User: The target is a DUF982 domain-containing protein.

Target sequence: MENGPDKGFQQPVVISLDQGGEPIAVRNTRQATDLLLTQWPARRGPRHRDAVDACLKVLDGHRSTVDARNAFIEAAEEAGILVGESAH

Starting binder: SESEEERRERDRWALELMIKLVYFIKEEEDLTEDEIEWVERVFKRLVKRLSKSENPELKRIAKEAEKEFKKVIKKKR

Every structure and outcome here comes from computer prediction, with nothing measured in a lab.

Would a binder with arginine in place of Glu6 and alanine in place of Leu46 outcompete the starting baseline?

Model: No, it is predicted to lose by a wide margin. Leu46, on the binder's second helix, rests against target Leu56, which alanine seems too short to reach. Glu6, on the first helix, lies near the target's like-charged Glu2, while arginine finds no lasting partner. Either swap could be responsible, and neither is kept.

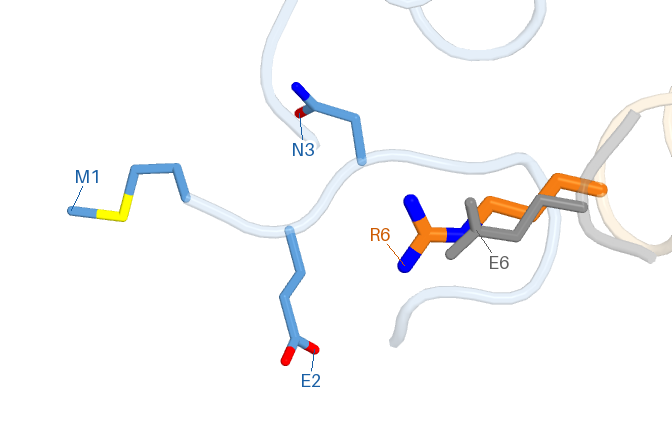
Arginine in place of binder Glu6, with the old side chain gray, the new one orange, and target Met1, Glu2 and Asn3 blue. These views use one predicted model apiece and draw its polar contacts as dashes; a bond that most other predictions lack is treated as absent in the text.

User: Does arginine in place of Glu6, on its own, disrupt association with the target?

Model: Yes, predicted association is weaker, so the baseline stays. Relieving repulsion from target Glu2 might be expected to help, so the local contacts don't explain this. Farther away, binder Leu46 loses touch with target Leu56. The milder setback suggests that alanine at 46 adds harm in the previous design.

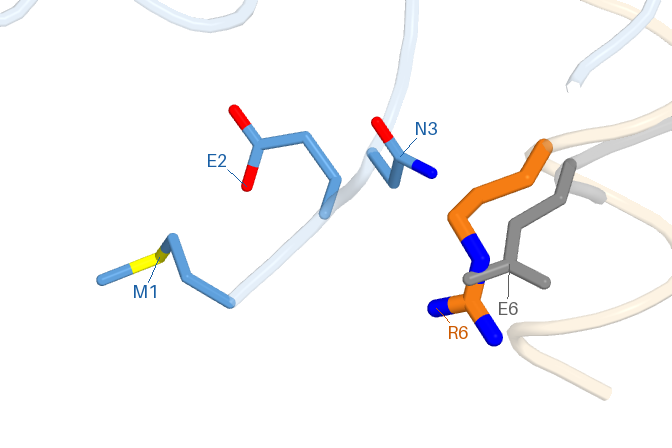
Arginine in place of binder Glu6, with target Met1, Glu2 and Asn3.

User: With leucine in place of Ser3 and asparagine in place of Arg10, does the binder bind more or less avidly?

Model: Much less avidly, the prediction suggests. Position 3 has no stable contact either way. Arg10 only grazes target residues 58 to 61, whereas asparagine settles against target Leu59. However, binder Trp13, Lys20 and Phe24 lose target Pro5, Leu37 and His48, respectively, which may outweigh that gain. Both swaps are dropped.

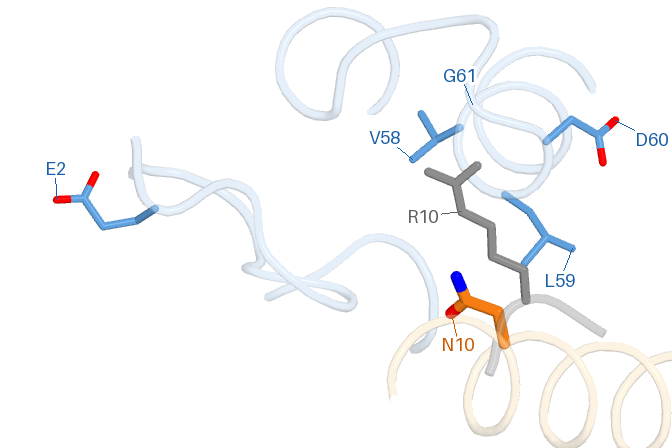
Asparagine in place of binder Arg10, with target Glu2 and Val58 through Gly61.

User: Would a design with tyrosine in place of both Glu9 and Lys20 outcompete the baseline?

Model: No, it is expected to lose badly and is set aside. In the baseline, Glu9 skims target Pro5 and Arg30, while Lys20 forms a salt bridge with target Asp34 and lies against Leu37 and Thr38. The variant cannot be placed reliably on the target. A ring may crowd position 20, but that is only an inference.

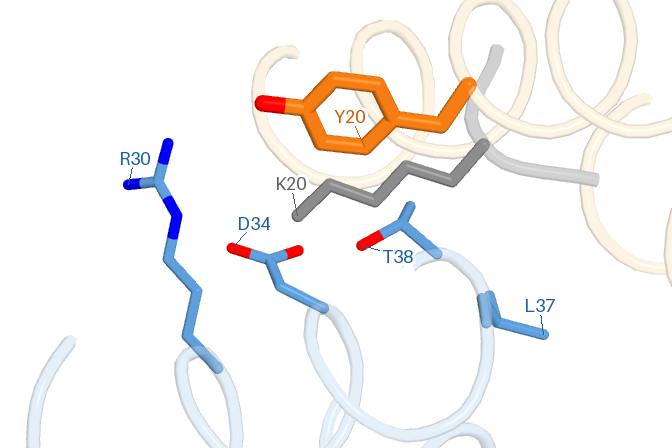
Tyrosine in place of binder Lys20, with target Arg30, Asp34, Leu37 and Thr38.

User: Do tyrosine in place of Glu2 and phenylalanine in place of Tyr23 disrupt the binder's association?

Model: No, modelled association is essentially unaffected. Phenylalanine leans on target Thr38 as Tyr23 does, suggesting that the hydroxyl is dispensable. Binder position 2 gives up only a faint touch on target Met1. The baseline is retained.

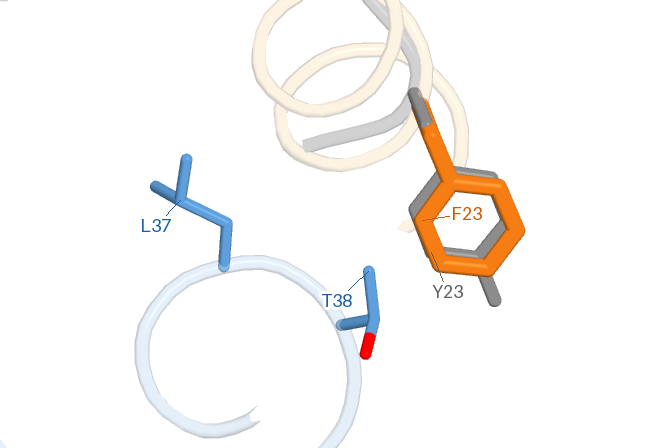
Phenylalanine in place of binder Tyr23, with target Leu37 and Thr38.

User: With proline in place of Glu16 and glycine in place of the binder's Arg49, is binding more or less avid?

Model: Far less avid, by prediction. Glu16's salt bridge to target Arg30 disappears, as do Arg49's bridge to target Asp60 and its packing against Leu59, and the binder shifts. Proline and glycine also tend to destabilize helices, so both lost pairing and a weakened fold could contribute. Neither carries forward.

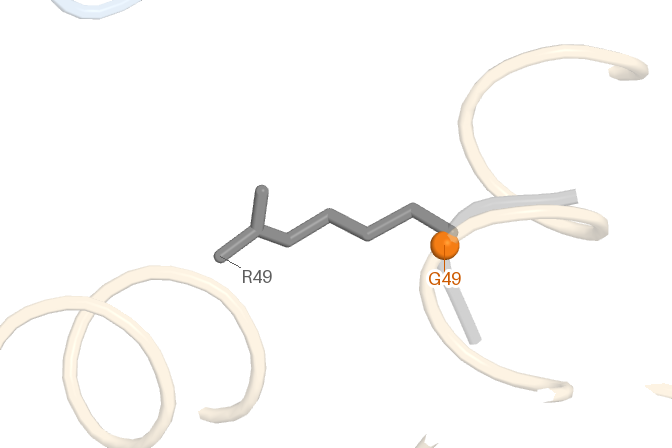
Glycine in place of binder Arg49, with the old binder overlaid on the new pose and no target residue near enough to draw.

User: Would a design with isoleucine in place of Leu21 and tyrosine in place of Leu46 outcompete the baseline?

Model: No, it is predicted to fall far behind and is discarded. Isoleucine only brushes target Leu37, where Leu21 sits snugly. Tyrosine hydrogen-bonds to the backbone of target Leu56 and meets Asp60, but the binder moves, separating its Trp13 from target Pro5 and Thr29 and its Glu16 from target Arg30. The new contacts may come at the first helix's expense.

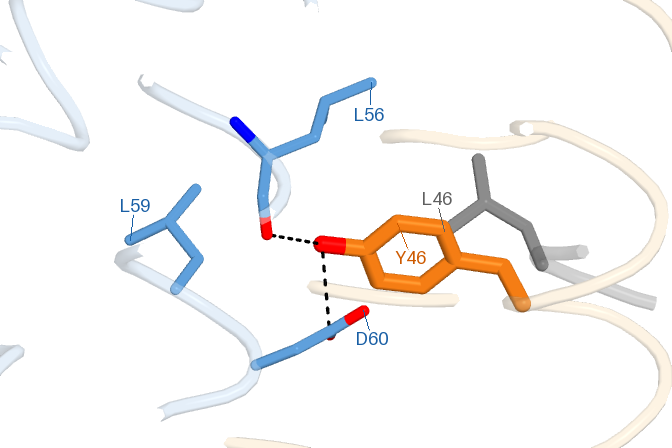
Tyrosine in place of binder Leu46, with target Leu56, Leu59 and Asp60.

User: Do tyrosine in place of Lys20 and proline in place of Phe24 disrupt association?

Model: Yes, severely in the prediction, so both are rejected. The swaps remove Lys20's bridge to target Asp34 and the ring that covers target Leu37, Arg44 and His48. Proline may also distort the first helix. No trustworthy arrangement emerges, so the new contacts are unknown.

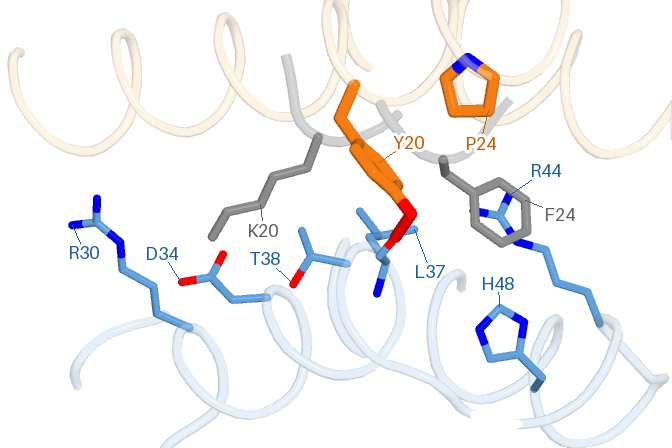
Tyrosine and proline in place of binder Lys20 and Phe24, with target Asp34, Leu37, Thr38, Arg44 and His48.

User: With glycine in place of Tyr23, does the binder bind more or less avidly?

Model: Apparently neither; predicted binding looks unchanged. The contact with target Thr38 vanishes at no evident cost. Together with the phenylalanine design, this suggests that the ring touches the target without contributing much. The baseline keeps tyrosine.

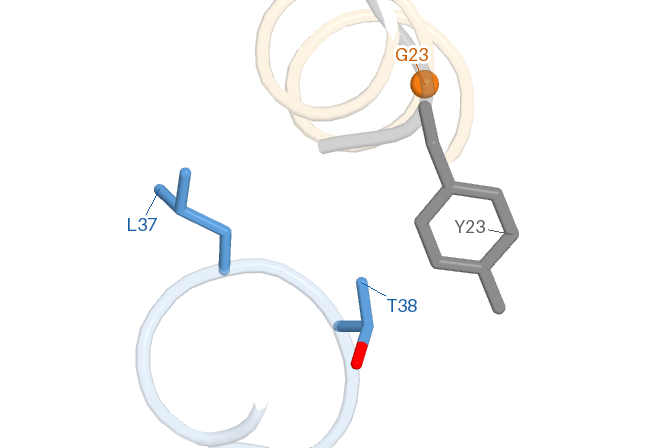
Glycine in place of binder Tyr23, with target Leu37 and Thr38.

User: Would a binder with aspartate in place of Glu6 and leucine in place of Arg49 outcompete the baseline?

Model: No, a heavy loss is predicted, and the baseline holds. Leucine reaches target Asp60 but cannot replace arginine's salt bridge there. Aspartate grazes target Arg30 instead of sitting near Glu2. The binder repositions, gaining contacts around target Leu37 while losing those from its Trp13 to target Pro5 and Thr29. The missing charge pair is a plausible cause, though not isolated.

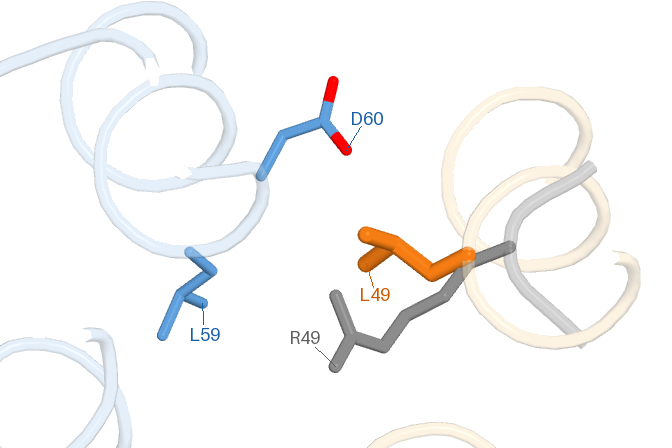
Leucine in place of binder Arg49, with target Leu59 and Asp60 and the old binder overlaid on the new pose.

User: Does leucine in place of Phe24 disrupt association?

Model: Yes, computed association weakens, so Phe24 stays. Its ring lies against target Leu37, Arg44 and His48, whereas leucine scarcely reaches the first two. Binder Glu28 also loses its packing against target Arg44. This single swap suggests that being hydrophobic is not enough here, and that the ring's breadth matters.

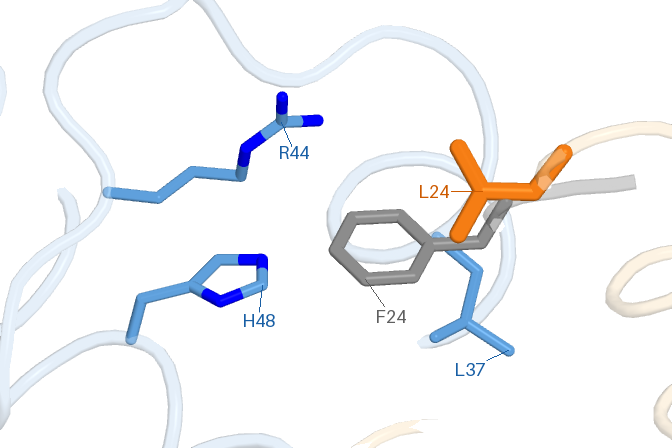
Leucine in place of binder Phe24, with target Leu37, Arg44 and His48.

User: With lysine in place of Glu6 and tryptophan in place of Leu46, is binding more or less avid?

Model: Much less avid, as modelled, and neither swap is adopted. Lysine forms no lasting pair with target Glu2. Tryptophan contacts target Leu59 and Asp60 instead of Leu56, and the binder shifts, again pulling its Trp13 off target Pro5 and Thr29. The resemblance to the Tyr46 design suggests that large rings fit poorly here.

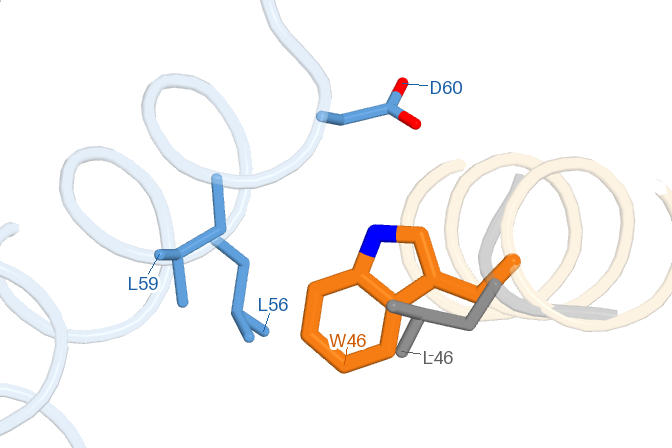
Tryptophan in place of binder Leu46, with target Leu56, Leu59 and Asp60 and the old binder overlaid on the new pose.

User: Would a binder with aspartate in place of Glu28 and serine in place of Arg49 outcompete the baseline?

Model: No, it is expected to trail far behind and is dropped. Aspartate, in the loop after the first helix, keeps the salt bridge to target Arg44 but loses the longer glutamate's packing. Serine retains none of arginine's hold on target Leu59 and Asp60. Shorter reach at either site could matter.

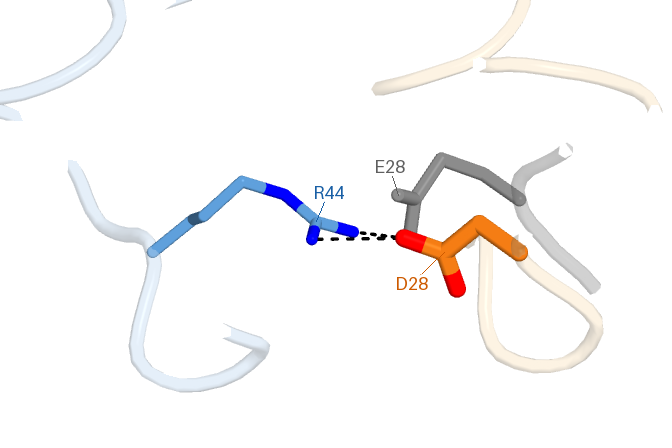
Aspartate in place of binder Glu28, with target Arg44.

User: Does asparagine in place of Lys20 disrupt association?

Model: No, association is predicted to improve, and this design becomes the baseline. Asparagine trades the salt bridge with target Asp34 for a hydrogen bond and still rests against Leu37 and Thr38. Elsewhere, binder Trp38 gains packing with target Asp53, while binder Leu46 leaves target Leu56. A compact polar side chain may fit this spot better than a long, flexible one.

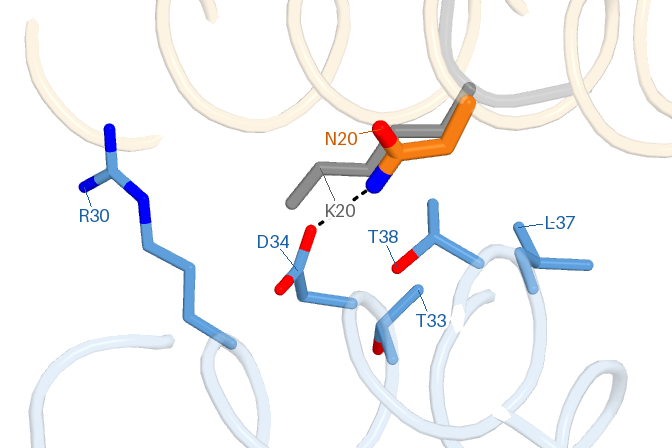
Asparagine in place of binder Lys20, with target Arg30, Thr33, Asp34, Leu37 and Thr38.

User: With phenylalanine in place of Asn20 and alanine in place of Val42, does the binder bind more or less avidly?

Model: Far less avidly, the prediction indicates, and it has no dependable placement. Phenylalanine cannot supply asparagine's hydrogen bond to target Asp34, and alanine offers less surface than valine to target Leu56. Every design with a ring at 20 fares very poorly, though each carries a second swap. The Asn20 baseline stands.

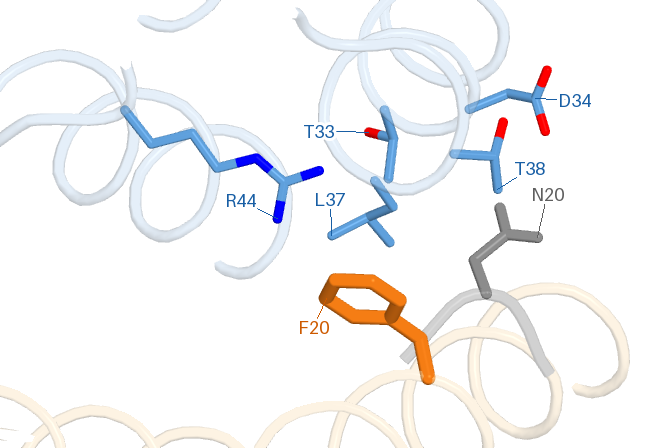
Phenylalanine in place of binder Asn20, with target Thr33, Asp34, Leu37, Thr38 and Arg44.

User: Would a design with leucine in place of both Arg10 and Phe24 outcompete the baseline?

Model: No, it is predicted to lose heavily and is not kept. In this baseline, Arg10 touches target Pro5 and hydrogen-bonds to the backbone of Val58 and Leu59. Leucine meets target Pro5 and Leu59 but cannot make those bonds. Leucine at 24, already unfavorable alone, again only skims target Leu37 and Arg44, and the binder changes position.

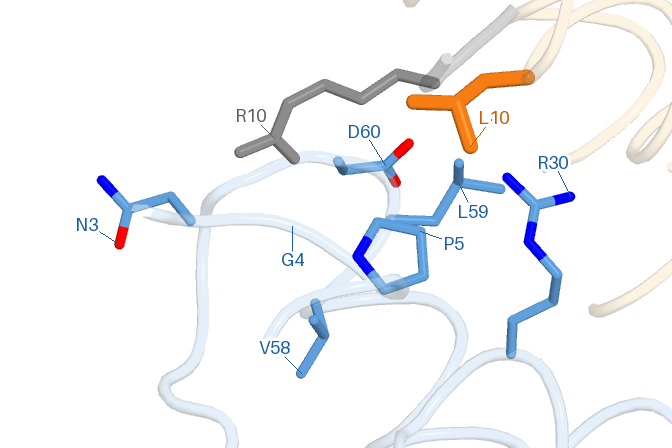
Leucine in place of binder Arg10, with target residues including Pro5, Val58 and Leu59.

User: Do aspartate in place of Glu9 and proline in place of Glu16 disrupt association?

Model: Yes, modelled association drops sharply, leaving the baseline in place. Position 9 loses its faint contacts with target Asp6 and Arg30, and position 16 its salt bridge to Arg30. The binder shifts, and its Arg10 loses the hydrogen bonds to the target's backbone. Proline lacks a backbone NH and may bend the helix.

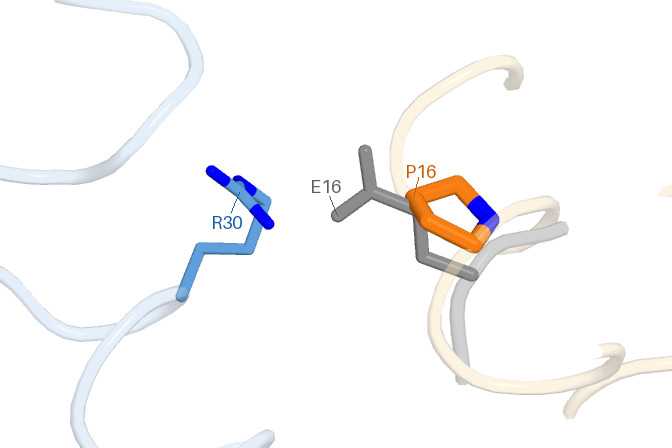
Proline in place of binder Glu16, with target Arg30.

User: With glutamine in place of Glu16 and valine in place of Leu17, is binding more or less avid?

Model: More avid, according to the prediction, and both swaps join the baseline. Glutamine gives up the bridge to target Arg30 and just brushes Asp34. Valine nestles against target Leu56, whereas leucine meets Thr33, perhaps making a better hydrophobic match. Neither swap can be credited alone, but the bridge appears expendable, which points toward helix damage in the Pro16 designs.

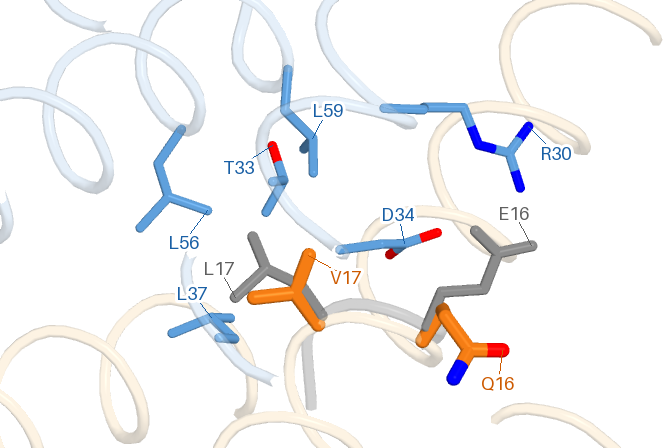
Glutamine and valine in place of binder Glu16 and Leu17, with target Arg30, Thr33, Asp34, Leu37, Leu56 and Leu59.

User: Would a design with serine in place of both Val42 and Asn55 outcompete the baseline?

Model: Yes, it is predicted to, and it becomes the baseline. Val42 presses against target Leu56, while serine only grazes Asp53 and Leu56. Binder position 55, in a loop, has no stable contact before or after. Binder Val17 gains target Thr33, so a smaller residue at 42 may let the first helix settle, but the contacts don't clearly explain the gain.

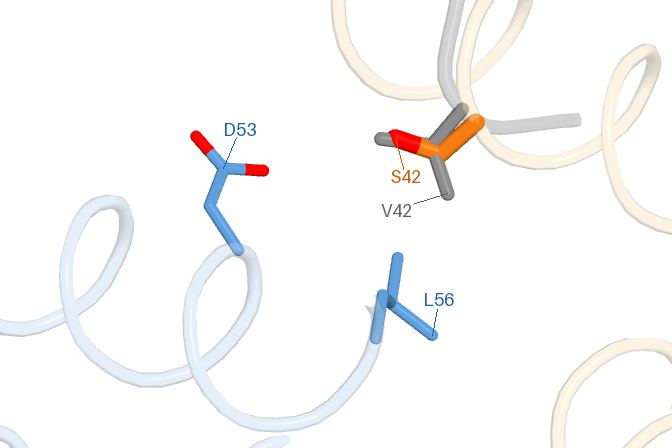
Serine in place of binder Val42, with target Asp53 and Leu56.

User: Which design is best overall?

Model: This latest one, carrying Gln16, Val17, Asn20, Ser42 and Ser55. It is predicted to bind far better than the start, with a confidently modelled interface.

Its sequence: SESEEERRERDRWALQVMINLVYFIKEEEDLTEDEIEWVERSFKRLVKRLSKSESPELKRIAKEAEKEFKKVIKKKR

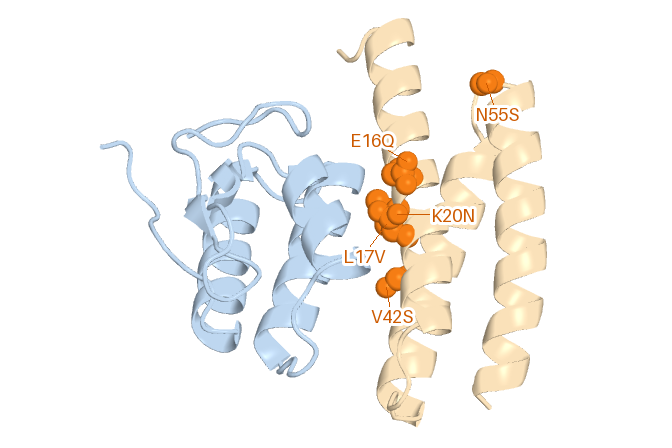
The whole final complex, with the target pale blue, the binder pale orange, and side chains that differ from the start as orange spheres.

User: What does this target want from a binder?

Model: The predictions favor a hydrophobic stripe along the first helix. Binder Trp13 and Ala14 cover target Leu59, Val17 meets target Thr33 and Leu56, and Leu21 meets target Leu37. At 24, phenylalanine is preferred over leucine against target Leu37, Arg44 and His48. From the second helix, Trp38 lies across target Arg49, Val52 and Asp53. The roles of Trp13, Ala14 and Trp38 rest on contacts alone.

Around that stripe, the predictions favor a compact hydrogen-bonding asparagine at 20, facing target Asp34. Paired swaps also suggest keeping binder Arg10 and Arg49 near target Leu59, and Glu28 opposite target Arg44. Position 23 looks tolerant, 16 need not be charged, and 42 can be small and polar.

The designs predicted to do poorly warn against arginine at 6 and, less certainly because the swaps come in pairs, against proline in the first helix, aromatic rings at 20 or 46, alanine at 46, and shorter, uncharged side chains at 49.